Antibody substitutions against a Zymomonas monooxygenase

The target is an antibiotic biosynthesis monooxygenase from Zymomonas: MIYEFLQISIKEDTDSEFIAAVEKAKPLFLNSPGCEGLELTRSHEHKGRFCLIIRWASIEAHVEGFRKSDALPKWRALANQYFAEPPRGEHLIPVFEV

The starting binder is an antibody Fv: VH: EVQLLESGGGLVQPGGSLRLSCAASGFSFDDDQMSWVRQAPGKGLEWVSSISKDGSKTYYADSVKGRFTISRDNSKNTLYLQMNSLRAEDTAVYYCARLKEVPNSPSYDMDVWGQGTTVTVSS VL: QAVLTQPASLSASPGASASLTCTLRSGFNSDYYWIYWYQQKPGSPPQYLLRYLDDSDKQQGSGVPSRFSGSKDASANAGILLISGLQSEDEADYYCMINDAKSVVFGGGTKLTVL

Computed backbone of the complex, before any changes:
């Protein structure tokens, strides 16, 4: 299991619309083979900054699965209009959990 | 036909100043962001600066911050680059280019370029 | 570390295909970038070829032949410019670019030689 951390900055005053778009996008992620869950968090410090946290069974489930599927362009079609800049992302390997 | 024409290039000594102009025609100049891109002899393309369509926001590459000032006069359809404290590494062809907003996207089309104006910084 | 990395040179035969890569630095996810491609011949300004996000969101530049096309390799975090049916006039420098409202970044360019 690995995490994808996707950092998203949105256009001014579009929080509610963006959150609704991510809610519509839930099945695109959850129905993707190897997706184990997702969470949307809002920055406390920075207005209009979110992190979409996605759990993948493996890096291949994301990179070879979701990213090469029809789900990716559908996700972008729901969310692209709200991005103030292209999202930044990385994969994080769990070291330990308490 | 959409056209961009740069002028104001020339030979200048280190520490000197130049002002570049870019005359726009064939499109609604005040609908688009504008940018300067430079290319040193035998080198690749380097973005220099961009300015929002109403001129209220300006952005600079780190290499030129504090020395260069981008501006625009929408009533004259003209983009400017004021270059101060010039250095030898500023020697390049300077291109004017438009940044056309892509609808429903954080991205911009840099689709129209001028022919460039040459700046040489040499003692 | 450069944001966009392109091989310095590439050679291919007339009539063949060339695949030019533009690799984004770690932290820049190619999935979310419209990747722009430019052709430049000696003594001329760059010319816009195309942009590519995905097969449903792409644009060919005005007058650019359909033998130029964009794609991506997600596992390599890269954009790709494919030039099929190579002609001698395709010999040029090719730059990739990404941008947002605040900045524009070019790759170092690839010199394509048609032999």
């Amino acid at each position: 299991m690995i995490y994808e951390f996707l950092q998203i900055s949105i256009k001014e005053d579009t929080d509610s619309e963006f959150i609704a778009a991510v809610e519509k996008a839930k099945p695109l992620f959850l129905n993707s083979p190897g997706c184990e869950g997702l969470e949307l968090t809002r920055s406390h410090e920075h207005k209009g900054r979110f992190c979409l946290i996605i759990r993948w069974a493996s890096i291949e489930a994301h990179v070879e699965g979701f990213r090469k599927s029809d789900a990716l362009p559908k996700w972008r079609a729901l969310a692209n209009q709200y991005f103030a800049e292209p999202p930044r992302g990385e994969h994080l390997i769990p070291v330990f959990e308490v | 036909e959409v056209q961009l024409l740069e002028s104001g290039g020339g030979l200048v000594q280190p520490g000197g100043s130049l002002r570049l102009s870019c005359a726009a025609s064939g499109f609604s100049f005040d609908d688009d962001q504008m940018s300067w891109v430079r290319q040193a002899p035998g080198k690749g393309l380097e973005w220099v600066s961009s300015i929002s369509k109403d001129g209220s926001k300006t952005y600079y590459a780190d290499s030129v911050k504090g020395r260069f000032t981008i501006s625009r006069d929408n009533s004259k359809n003209t983009l400017y680059l004021q270059m101060n404290s010039l250095r030898a590494e500023d020697t390049a062809v300077y291109y004017c280019a438009r940044l056309k907003e892509v609808p429903n996207s954080p991205s911009y089309d840099m689709d129209v370029w001028g022919q460039g104006t040459t700046v040489t910084v040499s003692s | 570390q450069a944001v966009l990395t392109q091989p310095a040179s590439l050679s291919a035969s007339p009539g063949a295909s060339a695949s030019l890569t533009c690799t984004l630095r770690s932290g820049f996810n190619s999935d979310y970038y419209w990747i722009y491609w430019y052709q430049q011949k000696p003594g001329s300004p760059p010319q816009y070829l195309l942009r590519y996000l995905d097969d449903s969101d792409k644009q060919q530049g005005s007058g650019v032949p359909s033998r130029f096309s964009g794609s991506k390799d997600a596992s390599a975090n890269a954009g790709i410019l494919l030039i099929s049916g190579l002609q001698s006039e395709d010999e040029a420098d090719y730059y990739c670019m990404i941008n947002d409202a605040k900045s524009v970044v070019f790759g170092g360019g690839t010199k394509l030689t048609v032999l």

H: and L: mark heavy- and light-chain residues, and target residues have no prefix. Numbering is sequential along each chain. Every structure and effect on binding here is computed from a predicted model of the interface rather than measured.

The site includes the target's helical residues R67, W75 and R76 and a stretch from F83 to G89. At the start, CDR-L1 makes most of the contacts, CDR-L2 meets R76, and H:P106 in CDR-H3 rests against F83, E85 and P86. Each round is compared with the reference, the best design so far.

Q: In round 1, what does L:Y32->W do?

A: It is predicted to weaken binding. The tyrosine nestles among L6, W75, R76, F83 and P87 and hydrogen-bonds to W75. The variant cannot be placed reliably, but tryptophan may be too bulky for this pocket. The starting design remains the reference.

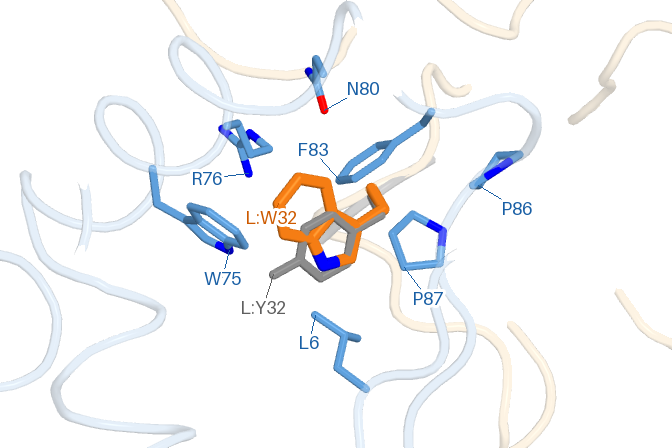
L:Y32->W, with the old side chain gray, the new one orange, and target residues including L6, W75 and F83 blue. The close-ups each come from a single predicted structure, whose polar contacts are dashed; a bond that most other predictions lack is treated as absent in the text.

Q: Round 2 combines H:N104->T, L:Y32->M, L:Y33->I and L:D54->E. How does it fare?

A: The calculation strongly disfavors it. In the reference, H:N104 touches Q81, L:Y32 fills its pocket, L:Y33 lies against P86 and L:D54 forms a salt bridge with R76. Losing two aromatic rings could cost packing, but the new contacts are uncertain and no single substitution can be blamed.

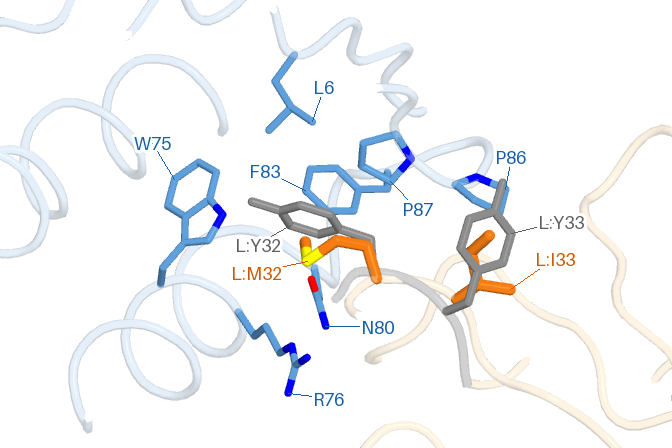
L:Y32->M and L:Y33->I beside W75, F83, P86 and P87.

Q: What follows from L:G27->S with L:D100->L in round 3?

A: The pair is predicted to diminish binding greatly. The backbone of L:G27 hydrogen-bonds to R88 and G89, perhaps in a shape that suits glycine. Leucine removes the negative charge of L:D100 near E85, but without a dependable model of the complex, neither effect can be traced.

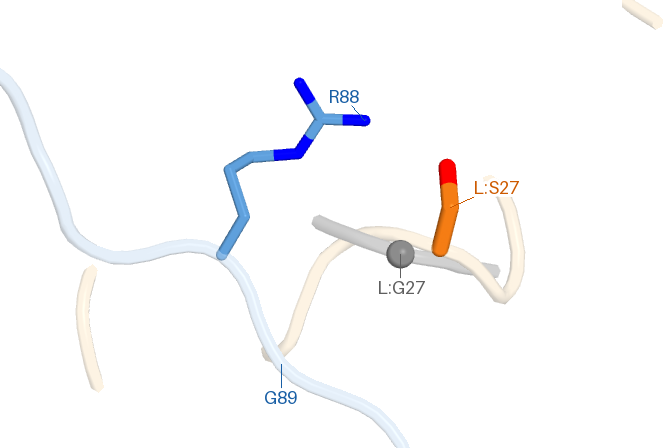
L:G27->S overlaid on the reference pose, with R88 and G89.

Q: Round 4 brings H:N104->Y, L:F28->L, L:Y33->L and L:D100->K. What is the effect?

A: The set is computed to be highly unfavorable, and its placement is unresolved. Lysine might complement E85, but the set also removes the rings lying against R88 and P86 and enlarges the residue touching Q81.

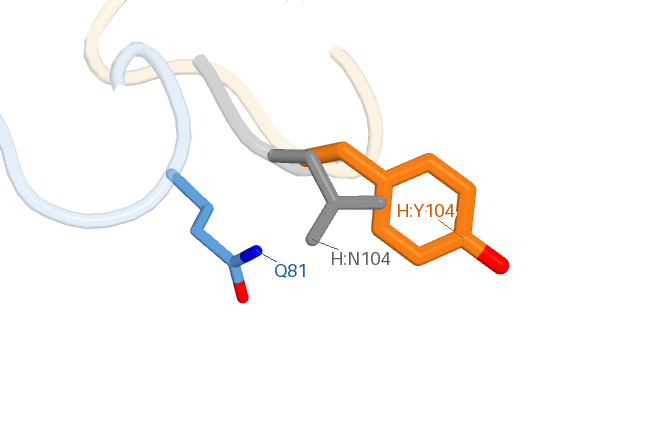
H:N104->Y overlaid on the reference pose, next to Q81.

Q: How do L:D54->S and L:S56->G perform in round 5?

A: They are predicted to weaken binding sharply. Serine cannot replace the salt bridge from L:D54 to R76. L:S56 has no lasting target contact, though glycine could loosen its loop. Either might contribute, as no clear bound arrangement emerges.

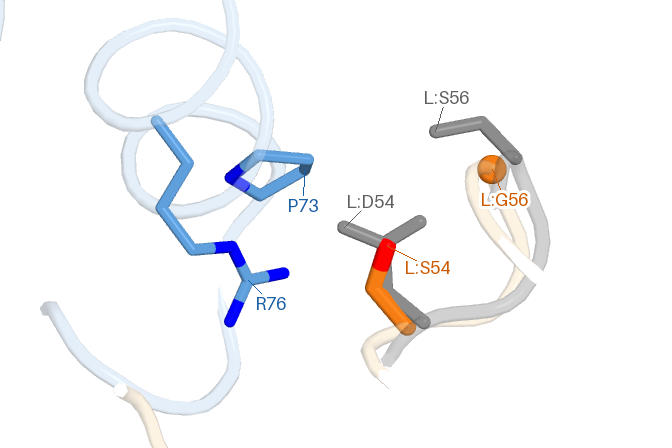
L:D54->S and L:S56->G overlaid on the reference pose, near P73 and R76.

Q: What about L:Y32->P alone, in round 6?

A: Proline is heavily disfavored by the calculation. Its contacts are uncertain, but it lacks the aromatic ring and hydroxyl that tyrosine brings to the W75 pocket, and it may distort the loop backbone.

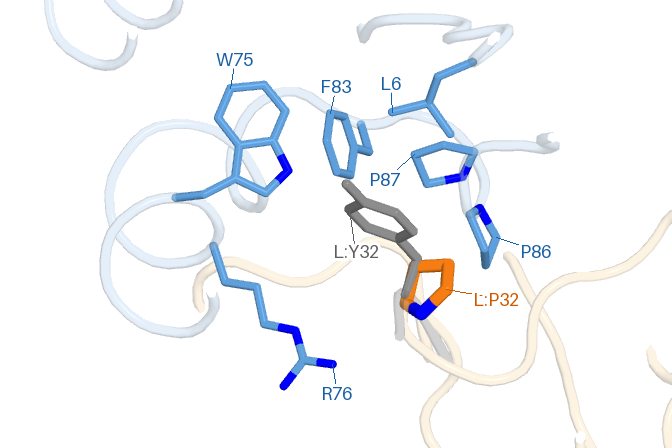
L:Y32->P among L6, W75, R76 and F83.

Q: Round 7 tries L:S30->W, L:D31->Q, L:Y32->V and L:D54->W. What happens?

A: Binding is predicted to weaken greatly, with no trustworthy geometry for the variant. The original residues supply a hydrogen bond to R67, salt bridges to R67 and R76, and the pocket-filling ring. Giving these up together plausibly costs both charge pairing and fit.

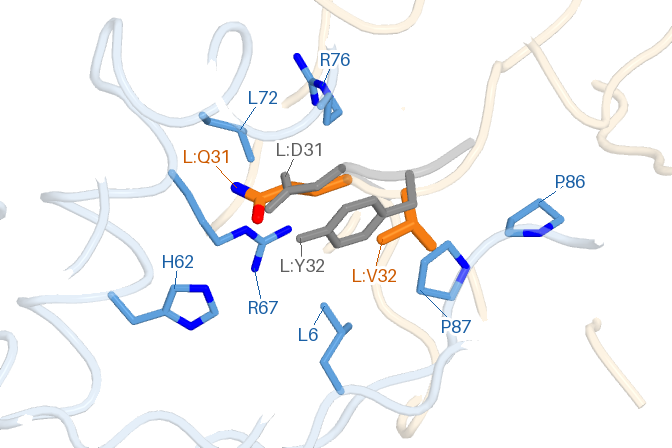
L:Y32->V and L:D31->Q overlaid on the reference pose, with L6, R67, L72 and R76.

Q: In round 8, what comes of L:F28->Q plus L:D54->Y?

A: They are computed to be very unfavorable. The phenylalanine lies against R88 and the aspartate pairs with R76. Losing the ring, the charge or both may be responsible, although the new interface cannot be modelled with confidence.

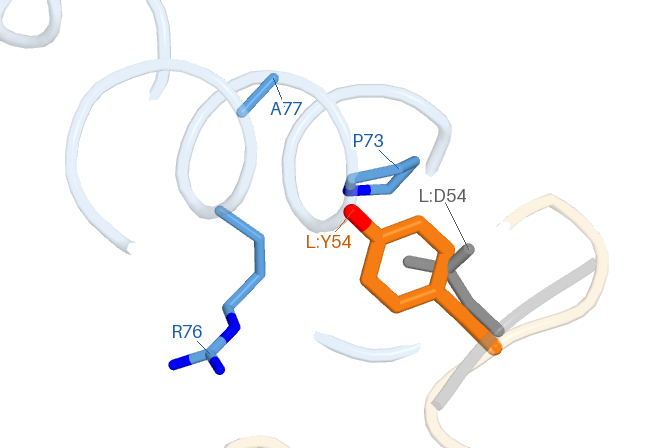
L:D54->Y alongside P73, R76 and A77.

Q: Round 9 pairs L:D31->Y with L:Y32->W. How does that compare?

A: The calculation strongly disfavors the pair, so the starting design is still the reference. L:D31 touches L72 and forms a salt bridge with R67. Tyrosine removes that charge, and two enlarged neighbors may crowd each other, though their bound positions are unclear.

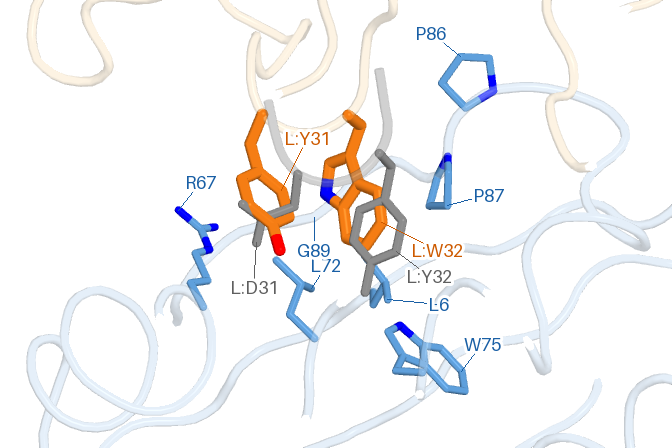
L:D31->Y and L:Y32->W with R67, L72, W75 and P87.

Q: What does L:N29->W do in round 10?

A: It is predicted to strengthen binding greatly and is carried into the new reference. Asparagine hydrogen-bonds to R67, whereas tryptophan spreads across E4, L6, H62, G89, E90 and H91. Elsewhere, L:S75 gains a hydrogen bond to K68 and L:K72 no longer sits near the like-charged R76, while L:S30 and L:A74 lose hydrogen bonds to R67. Burying the broad indole ring probably outweighs those losses.

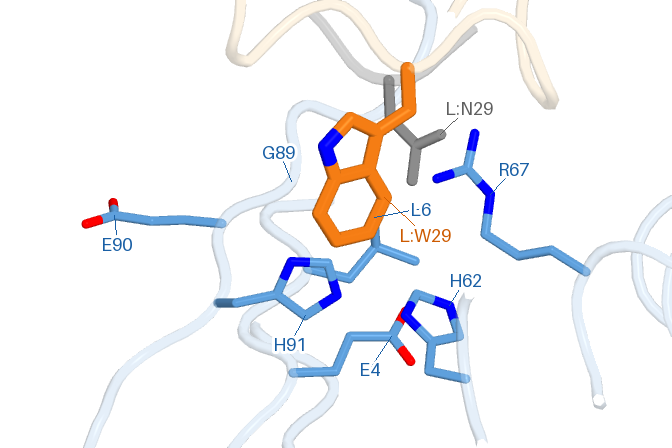
L:N29->W with E4, L6, H62, R67 and H91.

Q: Round 11 introduces H:Q33->K, H:D109->E, L:S30->D and L:A101->S. What is the result?

A: The set is predicted to boost binding, and all four substitutions join the reference. L:S30 only grazes R67, but L:D30 forms a salt bridge with it. L:S101 hydrogen-bonds to E85, where alanine has no stable contact. Neither heavy-chain position steadily touches the target, and L:G27 loses its backbone bond to G89. The new polar contacts are a likely explanation, but no substitution is tested alone.

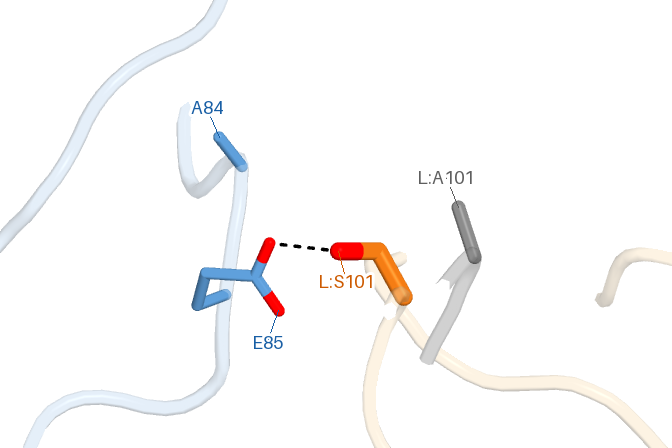
L:A101->S beside A84 and E85.

Q: How does L:W29->Q fare in round 12?

A: It is computed to be strongly unfavorable, so tryptophan stays. Glutamine hydrogen-bonds to E4 and touches G89 but gives up L6, H62, E90 and H91. Packing elsewhere against Q81, R76 and R67 also drops away. Although the bond from L:G27 to G89 returns, hydrogen bonds seem a poor trade for broad coverage here.

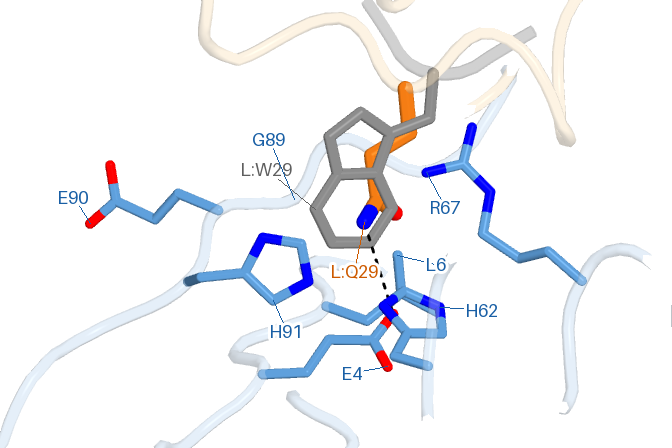
L:W29->Q with E4, H62, G89 and H91.

Q: Round 13 makes the substitution L:Y33->M. What changes?

A: Binding is predicted to diminish markedly, and the reference stands. Tyrosine rests on P86, while methionine only brushes P86 and R88. L:F28 shifts from R88 to G89 and E90, L:G27 loses its bond to R88, and L:W29 loses E4. The ring may therefore help position the whole loop.

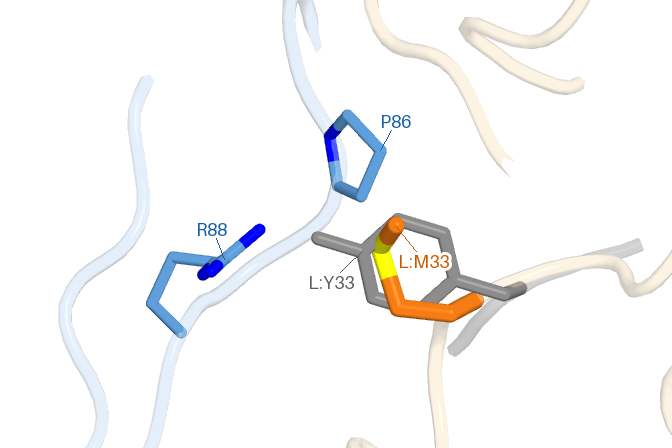
L:Y33->M near P86 and R88.

Q: What is the effect of L:W29->E in round 14?

A: The calculation strongly disfavors it, and it is dropped. Of tryptophan's packing partners, glutamate retains only G89, and it brings a negative charge close to E4. H:N104 also loses Q81. Repulsion may contribute, but neutral glutamine fares badly too, which points to lost packing as the shared cause.

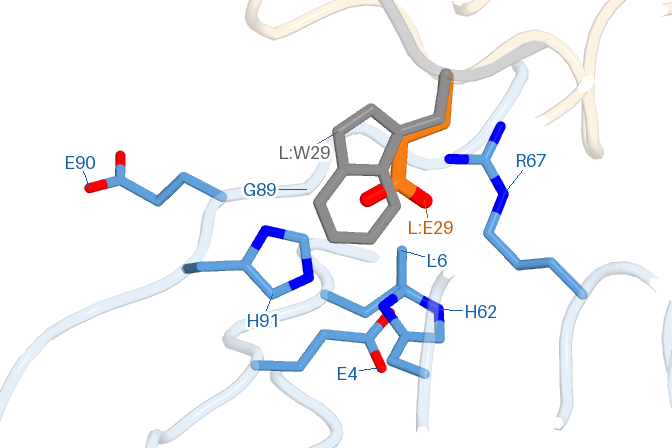
L:W29->E with E4, L6, G89 and E90.

Q: Round 15 combines L:W34->H and L:S56->A. What do they do?

A: They are favored by the calculation, and both are kept. L:W34 only skims N80, and neither new residue holds a target contact. H:S105 gains a hydrogen bond to N80, and L:K72, back near R76 since round 11, is again clear of it. The effect may be indirect, as the substituted residues' own contacts do not explain it.

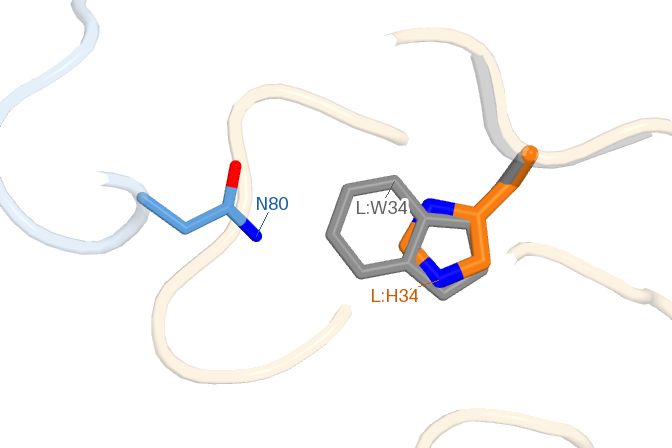
L:W34->H next to N80.

The round 15 design is the best overall, predicted to bind far more strongly than the start: VH: EVQLLESGGGLVQPGGSLRLSCAASGFSFDDDKMSWVRQAPGKGLEWVSSISKDGSKTYYADSVKGRFTISRDNSKNTLYLQMNSLRAEDTAVYYCARLKEVPNSPSYEMDVWGQGTTVTVSS VL: QAVLTQPASLSASPGASASLTCTLRSGFWDDYYHIYWYQQKPGSPPQYLLRYLDDADKQQGSGVPSRFSGSKDASANAGILLISGLQSEDEADYYCMINDSKSVVFGGGTKLTVL

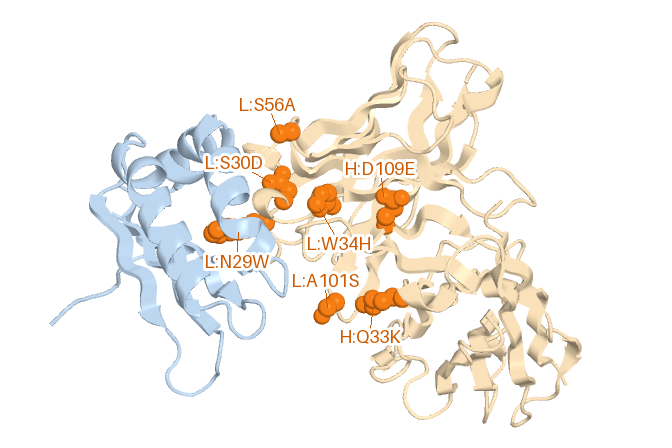
The final complex, with the target pale blue, the binder pale orange and side chains that differ from the start as orange spheres.

For this target, the predictions favor an interface carried by CDR-L1 aromatics: tryptophan at L:29 across the surface around L6, H62 and H91, tyrosine at L:32 in the W75 pocket, and tyrosine at L:33 against P86. Single substitutions support each of these.

Less certainly, since the evidence comes from combined substitutions, they favor aspartates at L:30 and L:31 facing R67 and at L:54 facing R76, a small hydrogen-bonding residue at L:101 for E85, and L:G27 and L:F28 beside R88. They argue against glutamine or glutamate at L:29, tryptophan or proline at L:32, methionine at L:33, and combinations that strip away the acids paired with the target's arginines.